# Substitutions in a Minibinder Against an Iron-Sulfur Cluster Assembly Accessory Protein

The target is an iron-sulfur cluster assembly accessory protein from Acidimicrobiia bacterium, possibly a single domain of it.

Target sequence: MSDTALVEMTPTAAEKVLELSAGEAHREYLHVYPTGQGCCRTMYGLVFMEEATDEFKVFETHGVKIAVKEAFHEIVSGVEIDYVETPQGEGFTVVNSRPSEGGGCGCG

Starting binder sequence: PPIYDWSLVVGFNDPETGEFRELIYFFKSADPLADAERMLRERFGVTIVEDEDEEESDYLIILRRMAPDKDGNPYAINLARALNQ

The predicted pose of the binder on its target:
């Protein structure tokens, strides 16, 4: 039984990640993790890691090795990573396709 | 001072749609607070302020060192929330 991919990545984002990891042996894995909580949604972070311990599930997409801690499996499931150009500059976006519970931001 | 790799995560509400968005930037720096402040000013038009009069910020900002440690626990510095100009 194959798993649905936990984290998706566009080819554009994958190309950028591979460019950033080239020549950097300590950037073997891209770690995806929850890093904060917005009003109604989770913020995610990206960081390179040299090794992945037993706590991580590792999978590969578009040539990028992605590491996610098992404890974060559900909160990271459904994330899509893209690389975009915006008025705020070029950067990665991380969006979870799952609908937000409770509708828009109700926190003050 | 040594140069490390850093990530800057900026969470904000898109003023046109009202939806929460985040952007993540990678950079190398020996002075990550100064570089992060410059990027925030240049790209978002905001500054990091000290906790003088606490006001709610429209931004959630996390600056994290991408240190090559074996545990996958990067050194992190949580910045104070930036305020709109």
């Amino acid at each position: 039984m194959s798993d649905t991919a936990l984290v998706e990545m566009t080819p554009t984002a994958a190309e950028k990640v591979l460019e950033l990891s080239a020549g950097e042996a300590h950037r073997e894995y891209l770690h995806v993790y929850p890093t904060g909580q917005g009003c109604c949604r989770t913020m995610y972070g990206l960081v390179f890691m040299e090794e992945a311990t037993d706590e991580f599930k590792v999978f590969e997409t578009h040539g990028v090795k992605i590491a996610v801690k098992e404890a974060f499996h559900e909160i990271v499931s459904g994330v899509e990573i893209d690389y975009v150009e915006t008025p705020q500059g070029e950067g990665f976006t991380v969006v979870n396709s799952r609908p937000s519970e409770g509708g828009g931001c109700g926190c003050g | 001072p040594p140069i490390y790799d850093w990530s800057l995560v900026v969470g904000f509400n898109d003023p046109e749609t009202g939806e929460f968005r985040e952007l993540i930037y990678f950079f190398k720096s020996a002075d990550p607070l100064a570089d992060a402040e410059r990027m925030l000013r240049e790209r978002f038009g905001v500054t990091i302020v000290e906790d003088e009069d606490e006001e709610e910020s429209d931004y959630l900002i996390i600056l994290r060192r991408m240190a090559p440690d074996k545990d996958g626990n990067p050194y992190a510095i949580n910045l104070a929330r930036a305020l709109n100009q």

The structures here are computed models, and every statement about binding rests on computed interface scores, not on experiment.

Mutant 1. The first substitution is P68T, on strand 4 of the binder, where P68 rests against the target's H26. What happens to predicted binding with P68T is that it goes up, and T68 becomes part of the template. The new threonine itself has no lasting contact with the target. The visible gains lie on strand 1: binder S7 now hydrogen-bonds to the backbone of L46 and touches V47, while D5 lies closer against R27. The contacts at position 68 therefore do not explain the improvement.

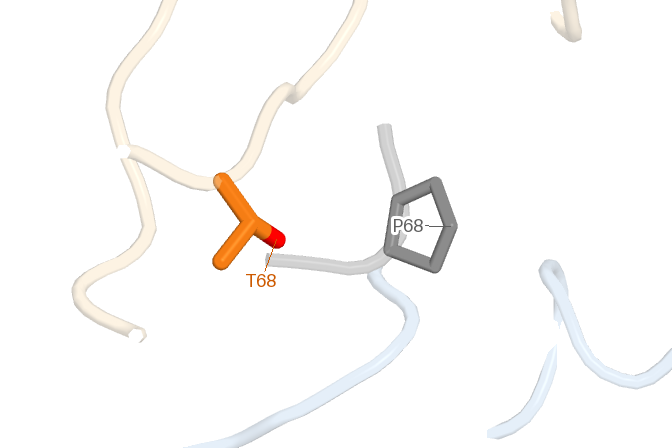
Close-up of P68T, with the old side chain in gray and the new one in orange, the old binder laid onto the new pose, and no target residue (these would be blue) close enough to be drawn. Throughout, dashed lines are the polar contacts of just the one model drawn; the text counts only contacts that most of the models share.

Mutant 2. Two substitutions come together: D5Y on strand 1 and F44H on helix 1. In the template, D5 forms a salt bridge with the target's R27, and F44 lies against Q88. The pair may render the binder, relative to the template, less potent at binding the target, so the model predicts; the template stays. Y5 touches L20 and R27, and H44 still meets Q88, but the binder settles in a different pose. Losing the negative charge opposite R27 probably hurts, though the pairing leaves each substitution's share unknown.

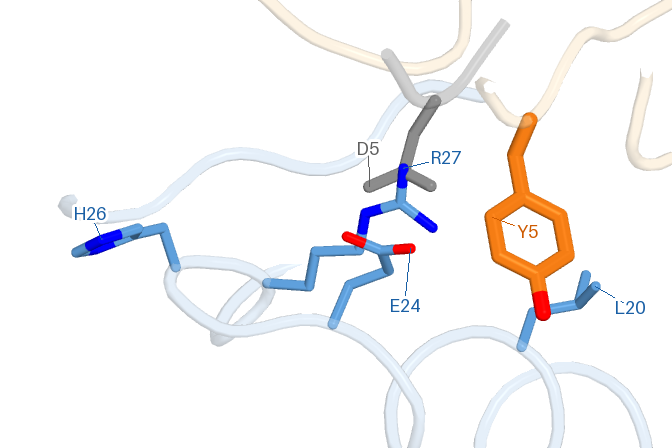
Close-up of D5Y, with target residues L20, E24, H26 and R27 drawn.

Mutant 3. K28Y falls on strand 2. K28 forms a salt bridge with the target's E24, yet it also sits beside R27, which carries the same charge. By prediction, K28Y is likely a wash, and the template is kept. Y28 hydrogen-bonds to both E24 and R27 and lies against R27. A plausible reading is that these polar contacts make up for the lost salt bridge, while the repulsion between K28 and R27 disappears.

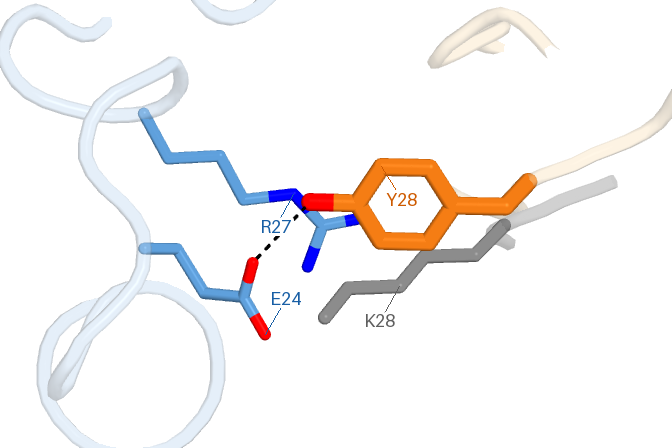
Close-up of K28Y, with target residues E24 and R27 drawn.

Mutant 4. E22Q, also on strand 2, exchanges a charged side chain for a neutral one of nearly the same size. E22 touches the target's M43 and Y44 and hydrogen-bonds to the backbone of Y44. Predicted binding to the target after E22Q: unchanged, tentatively. The template stands. Q22 keeps the hydrogen bond and the contact with Y44 but no longer touches M43. The likely reason is that glutamine, being polar and similar in size, can do most of the same work.

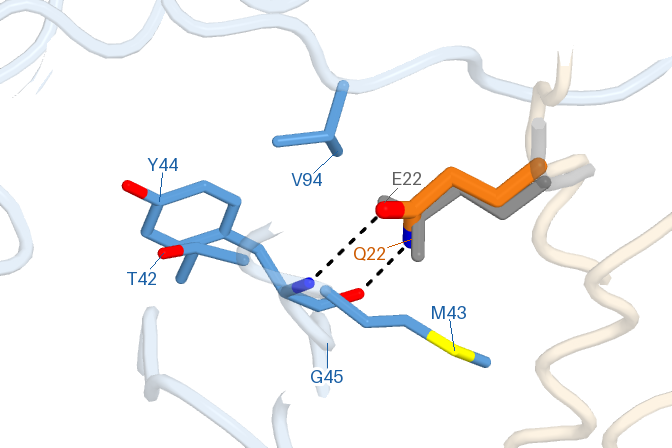
Close-up of E22Q, with target residues T42, M43, Y44, G45 and V94 drawn.

Mutant 5. K28W returns to position 28, where the template's lysine pairs with E24 and crowds R27. What happens to predicted binding with K28W is that it stays put, so the lysine remains in the template. W28 gives up the salt bridge and lies across H26 and R27 instead. As with tyrosine, a broad aromatic surface seems able to replace the lysine's charge here, perhaps because that charge is attracted by one neighbor and repelled by the other.

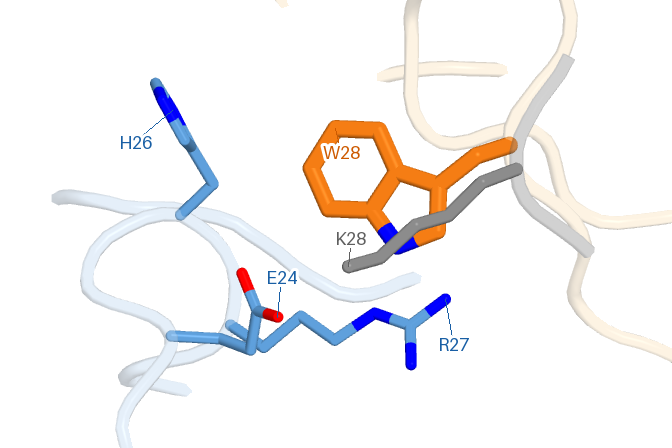
Close-up of K28W, with target residues E24, H26 and R27 drawn.

Mutant 6. N13W places a large aromatic side chain on strand 1, where N13 has no lasting contact with the target. The model suggests that N13W may render the binder, relative to the template, equally potent at binding the target; the template does not change. W13 makes no lasting contact either. The simplest inference is that position 13 lies outside the working interface, so extra hydrophobic surface has nothing to grip.

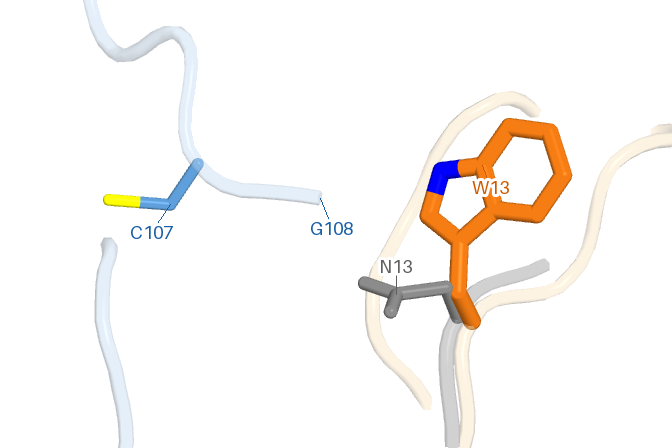
Close-up of N13W, with target residues C107 and G108 drawn.

Mutant 7. S7V is on strand 1. The side chain of S7 hydrogen-bonds to the backbone of the target's L46, and the residue also touches V47. S7V is likely a setback, according to the prediction, and S7 is retained. V7 has only a marginal contact with L46, and D5 loses its packing against R27. Valine is similar in size to serine but has no hydroxyl, so the missing hydrogen bond is the probable cause.

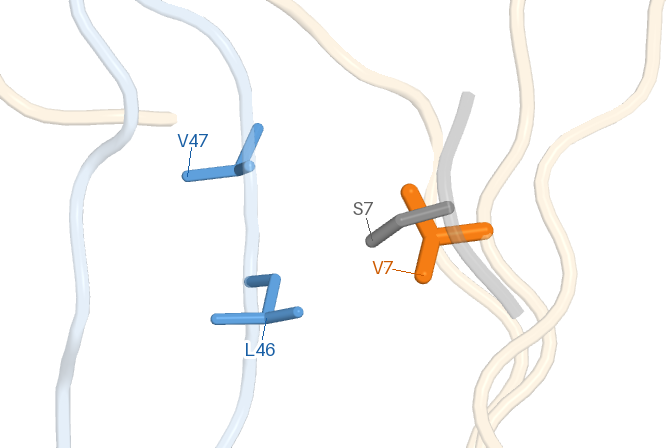
Close-up of S7V, with target residues L46 and V47 drawn.

Mutant 8. S7D tests the same position with a side chain that is polar but also charged. At stake are the same hydrogen bond to the backbone of L46 and the same contact with V47. Predicted binding to the target after S7D: reduced, tentatively. The template keeps its serine. D7 can form hydrogen bonds, but it bonds to the target's Y33 and leaves L46. Polarity alone does not seem to be enough; a small, neutral hydroxyl appears to suit this spot better.

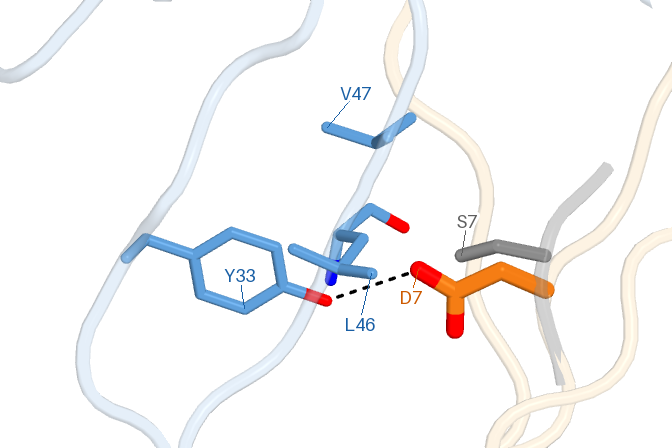
Close-up of S7D, with target residues Y33, L46 and V47 drawn.

Mutant 9. F44E, on helix 1, replaces an aromatic side chain that lies against the target's Q88 with a negatively charged one. What happens to predicted binding with F44E is that it goes down, and F44 stays in the template. E44 has no lasting contact with the target, and nearby binder residue L23 loses its hold on T86. Glutamate probably fails here because it lacks the broad nonpolar surface that phenylalanine lays against Q88.

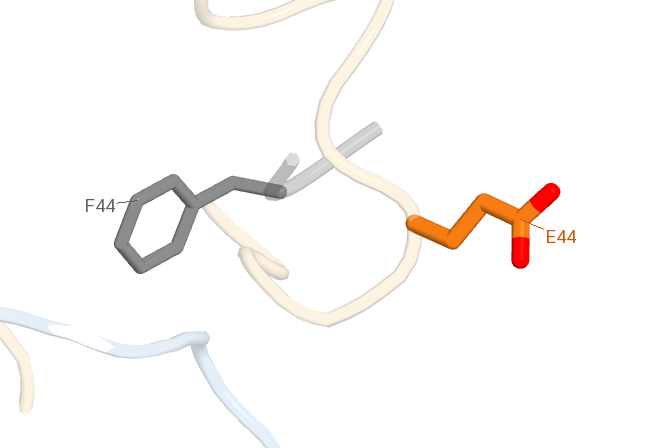
Close-up of F44E, with the old binder laid onto the new pose and no target residue close enough to be drawn.

Mutant 10. L23E and F44T are made together. L23, on strand 2, packs against the target's T86, and F44 covers Q88. The double mutant may render the binder, relative to the template, far less potent at binding the target, by the model's estimate; neither substitution is kept. E23 only grazes F92 and T93, T44 only grazes Q88, and the binder changes pose, losing both of S7's contacts. Both substitutions remove nonpolar surface, a likely reason for the loss, but the two effects cannot be separated.

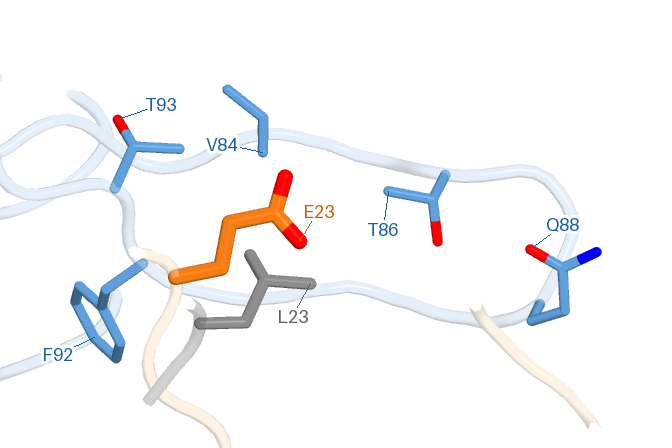
Close-up of L23E, with target residues V84, T86, Q88, F92 and T93 drawn.

Mutant 11. E22Q reappears, now joined by Y25F on the same strand. E22 touches M43 and Y44 and bonds to the backbone of Y44; Y25 hydrogen-bonds to the backbone of Q88 and lies against E90 and G91. Together the two are likely an improvement, the prediction says, and both enter the template. F25 gives up the hydrogen bond but keeps E90 and G91, while Q22 keeps its bond to Y44. Since E22Q alone made no difference in mutant 4, Y25F probably matters more, perhaps because the ring's contacts count for more than its hydroxyl.

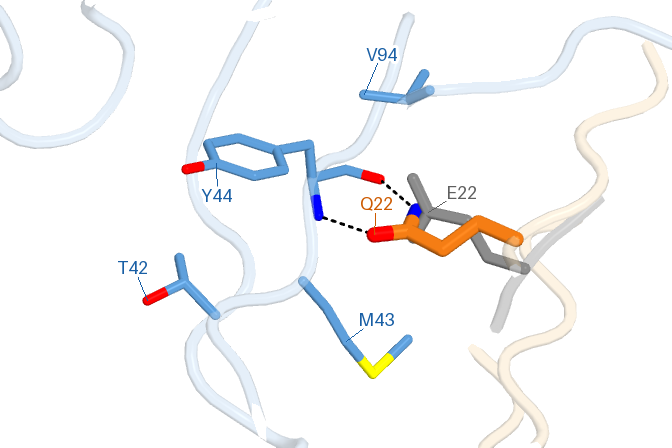
Close-up of E22Q from the double mutant, with target residues T42, M43, Y44 and V94 drawn.

Mutant 12. R65I is on strand 4. It is the backbone of R65, not its side chain, that hydrogen-bonds to the target's Q37. Predicted binding to the target after R65I: greatly reduced, tentatively. The template keeps R65. I65 has no lasting contact, the pose moves, and Y59 lets go of F56 and K69. An isoleucine still has a backbone able to hydrogen-bond, so the contacts show what is lost without explaining why.

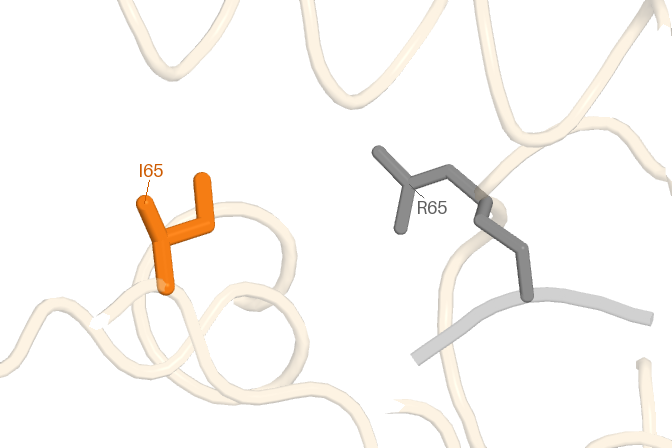
Close-up of R65I, with the old binder laid onto the new pose and no target residue close enough to be drawn.

Mutant 13. Q22E restores glutamate at position 22 while F25 stays in place. In the template, Q22 touches M43 and hydrogen-bonds to the backbone of Y44. What happens to predicted binding with Q22E is that it goes up, and E22 joins the template. E22 keeps both contacts and also packs against Y44; elsewhere, V9 reaches M43 and I24 reaches F92. Glutamate and glutamine scored alike beside Y25, so the benefit of the charge seems to depend on its surroundings.

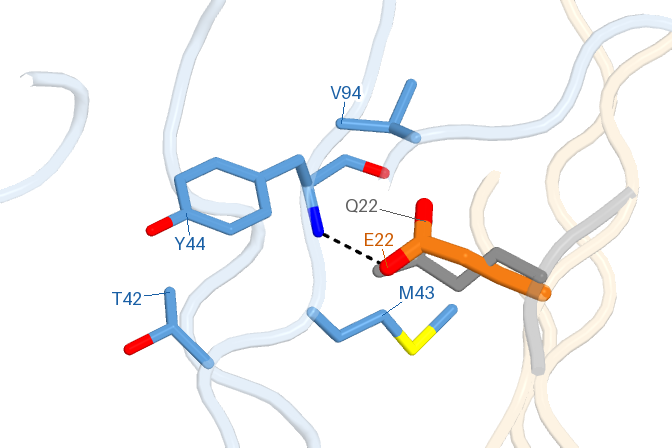
Close-up of Q22E, with target residues T42, M43, Y44 and V94 drawn.

Mutant 14. P2K changes a loop residue near the start of the binder, one with no lasting contact with the target. P2K may render the binder, relative to the template, far less potent at binding the target, the model indicates, and P2 stays. K2 touches nothing on the target either, but the whole pose moves: V9 loses M43, E22 loses Y44 and I24 loses V94. No direct contact accounts for so large a drop.

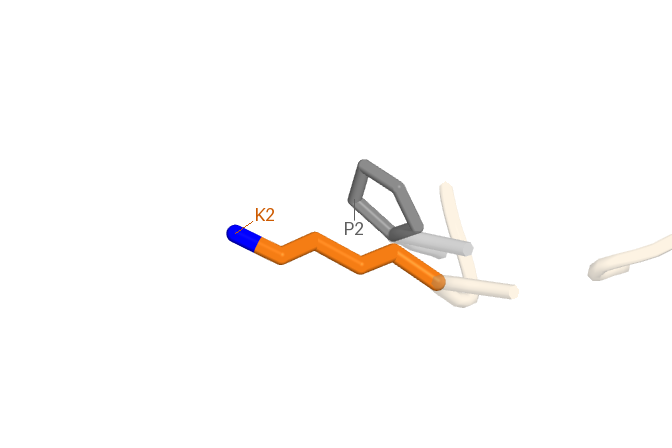
Close-up of P2K, with no target residue close enough to be drawn.

Mutant 15. R43H is on helix 1, where R43 lies against the target's Q88. The substitution is likely a major setback by prediction, and R43 remains. Locally, H43 looks no poorer: it still touches Q88 and adds a hydrogen bond to that residue's backbone. The losses come elsewhere as the pose shifts, including V9 with M43 and the hydrogen bond from Y59 to H31. The local contacts do not explain the result.

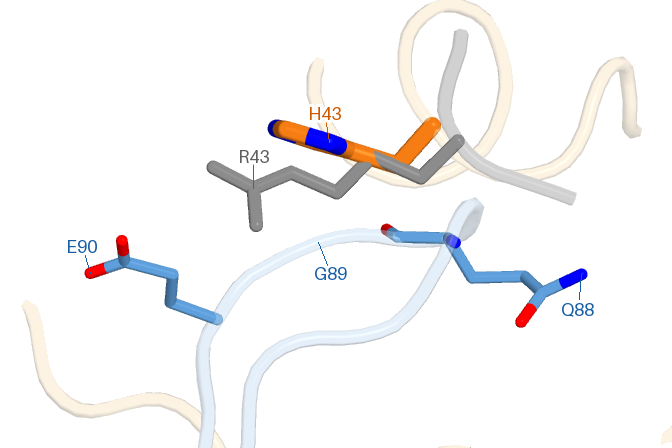
Close-up of R43H, with target residues Q88, G89 and E90 drawn.

Mutant 16. Y59M falls on a loop. Y59 hydrogen-bonds to the target's H31 and lies against H31, F56 and K69. Predicted binding to the target after Y59M: greatly reduced, tentatively. Y59 is kept. M59 has no lasting contact, and the pose moves. Methionine is nonpolar but has neither a hydroxyl nor an aromatic ring, which probably explains why it cannot stand in for tyrosine.

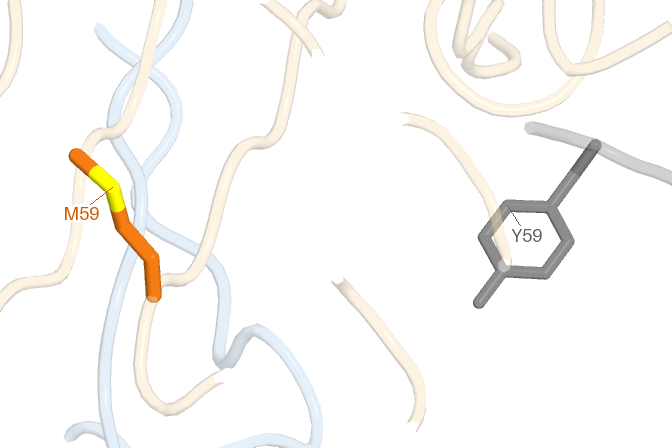
Close-up of Y59M, with the old binder laid onto the new pose and no target residue close enough to be drawn.

Mutant 17. I24W enlarges a side chain on strand 2. I24 packs against the target's L46, F92 and V94, and its backbone pairs with that of F92. What happens to predicted binding with I24W is that it goes down sharply, so I24 stays. W24 touches more of the target, adding Y44, G45, I81 and T93, and the backbone pairing survives. More contact does not mean a better prediction here; the bulk may strain a site that isoleucine fits.

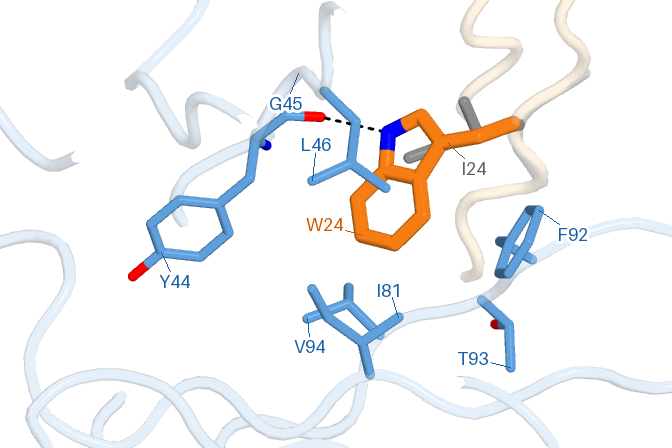
Close-up of I24W, with target residues Y44, G45, L46, I81, F92, T93 and V94 drawn.

The best design is therefore the template from mutant 13, which differs from the starting binder only by P68T and Y25F and is predicted to bind far better.

Final binder sequence: PPIYDWSLVVGFNDPETGEFRELIFFFKSADPLADAERMLRERFGVTIVEDEDEEESDYLIILRRMATDKDGNPYAINLARALNQ

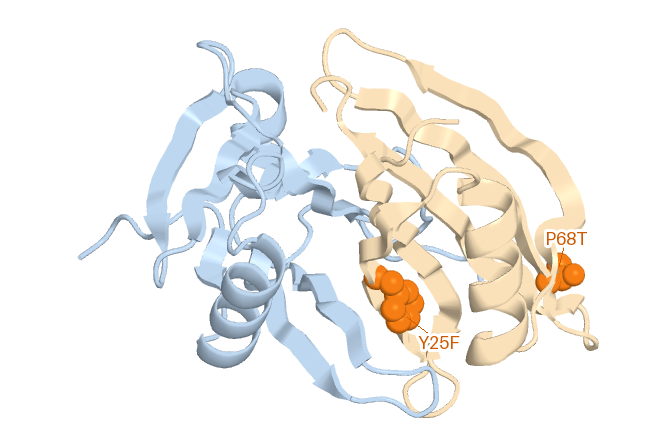
The whole final complex, with the target in pale blue, the binder in pale orange, and the side chains that differ from the start as orange spheres.

What this target wants from a binder, as far as the predictions show, is a strand with nonpolar side chains along its center and selected polar contacts around it. On binder strand 2, they favor a medium-sized aliphatic residue at I24, against L46, F92 and V94, and disfavor tryptophan there. They favor phenylalanine at 25, facing E90 and G91, although that gain was seen only alongside a change at 22. Glutamate at 22 suits M43 and Y44, with a clear advantage over glutamine only once F25 is present.

Around this center, S7 calls for a small, neutral hydroxyl that can reach the backbone of L46; neither valine nor aspartate replaces it. Y59 calls for an aromatic ring with a hydroxyl, near H31, F56 and K69. F44 should stay aromatic and nonpolar against Q88: glutamate alone is worse, and histidine and threonine appear only in weaker double mutants. The same caution applies to keeping a negative charge at D5, opposite R27, and a nonpolar residue at L23, near T86. Position 28 is tolerant, accepting lysine, tyrosine or tryptophan.

The predictions also favor leaving P2, R43 and R65 alone, even though their contacts do not show why, and T68 helps without touching the target. The general lesson is to match size and polarity to each site, and not to judge a substitution by its number of contacts alone.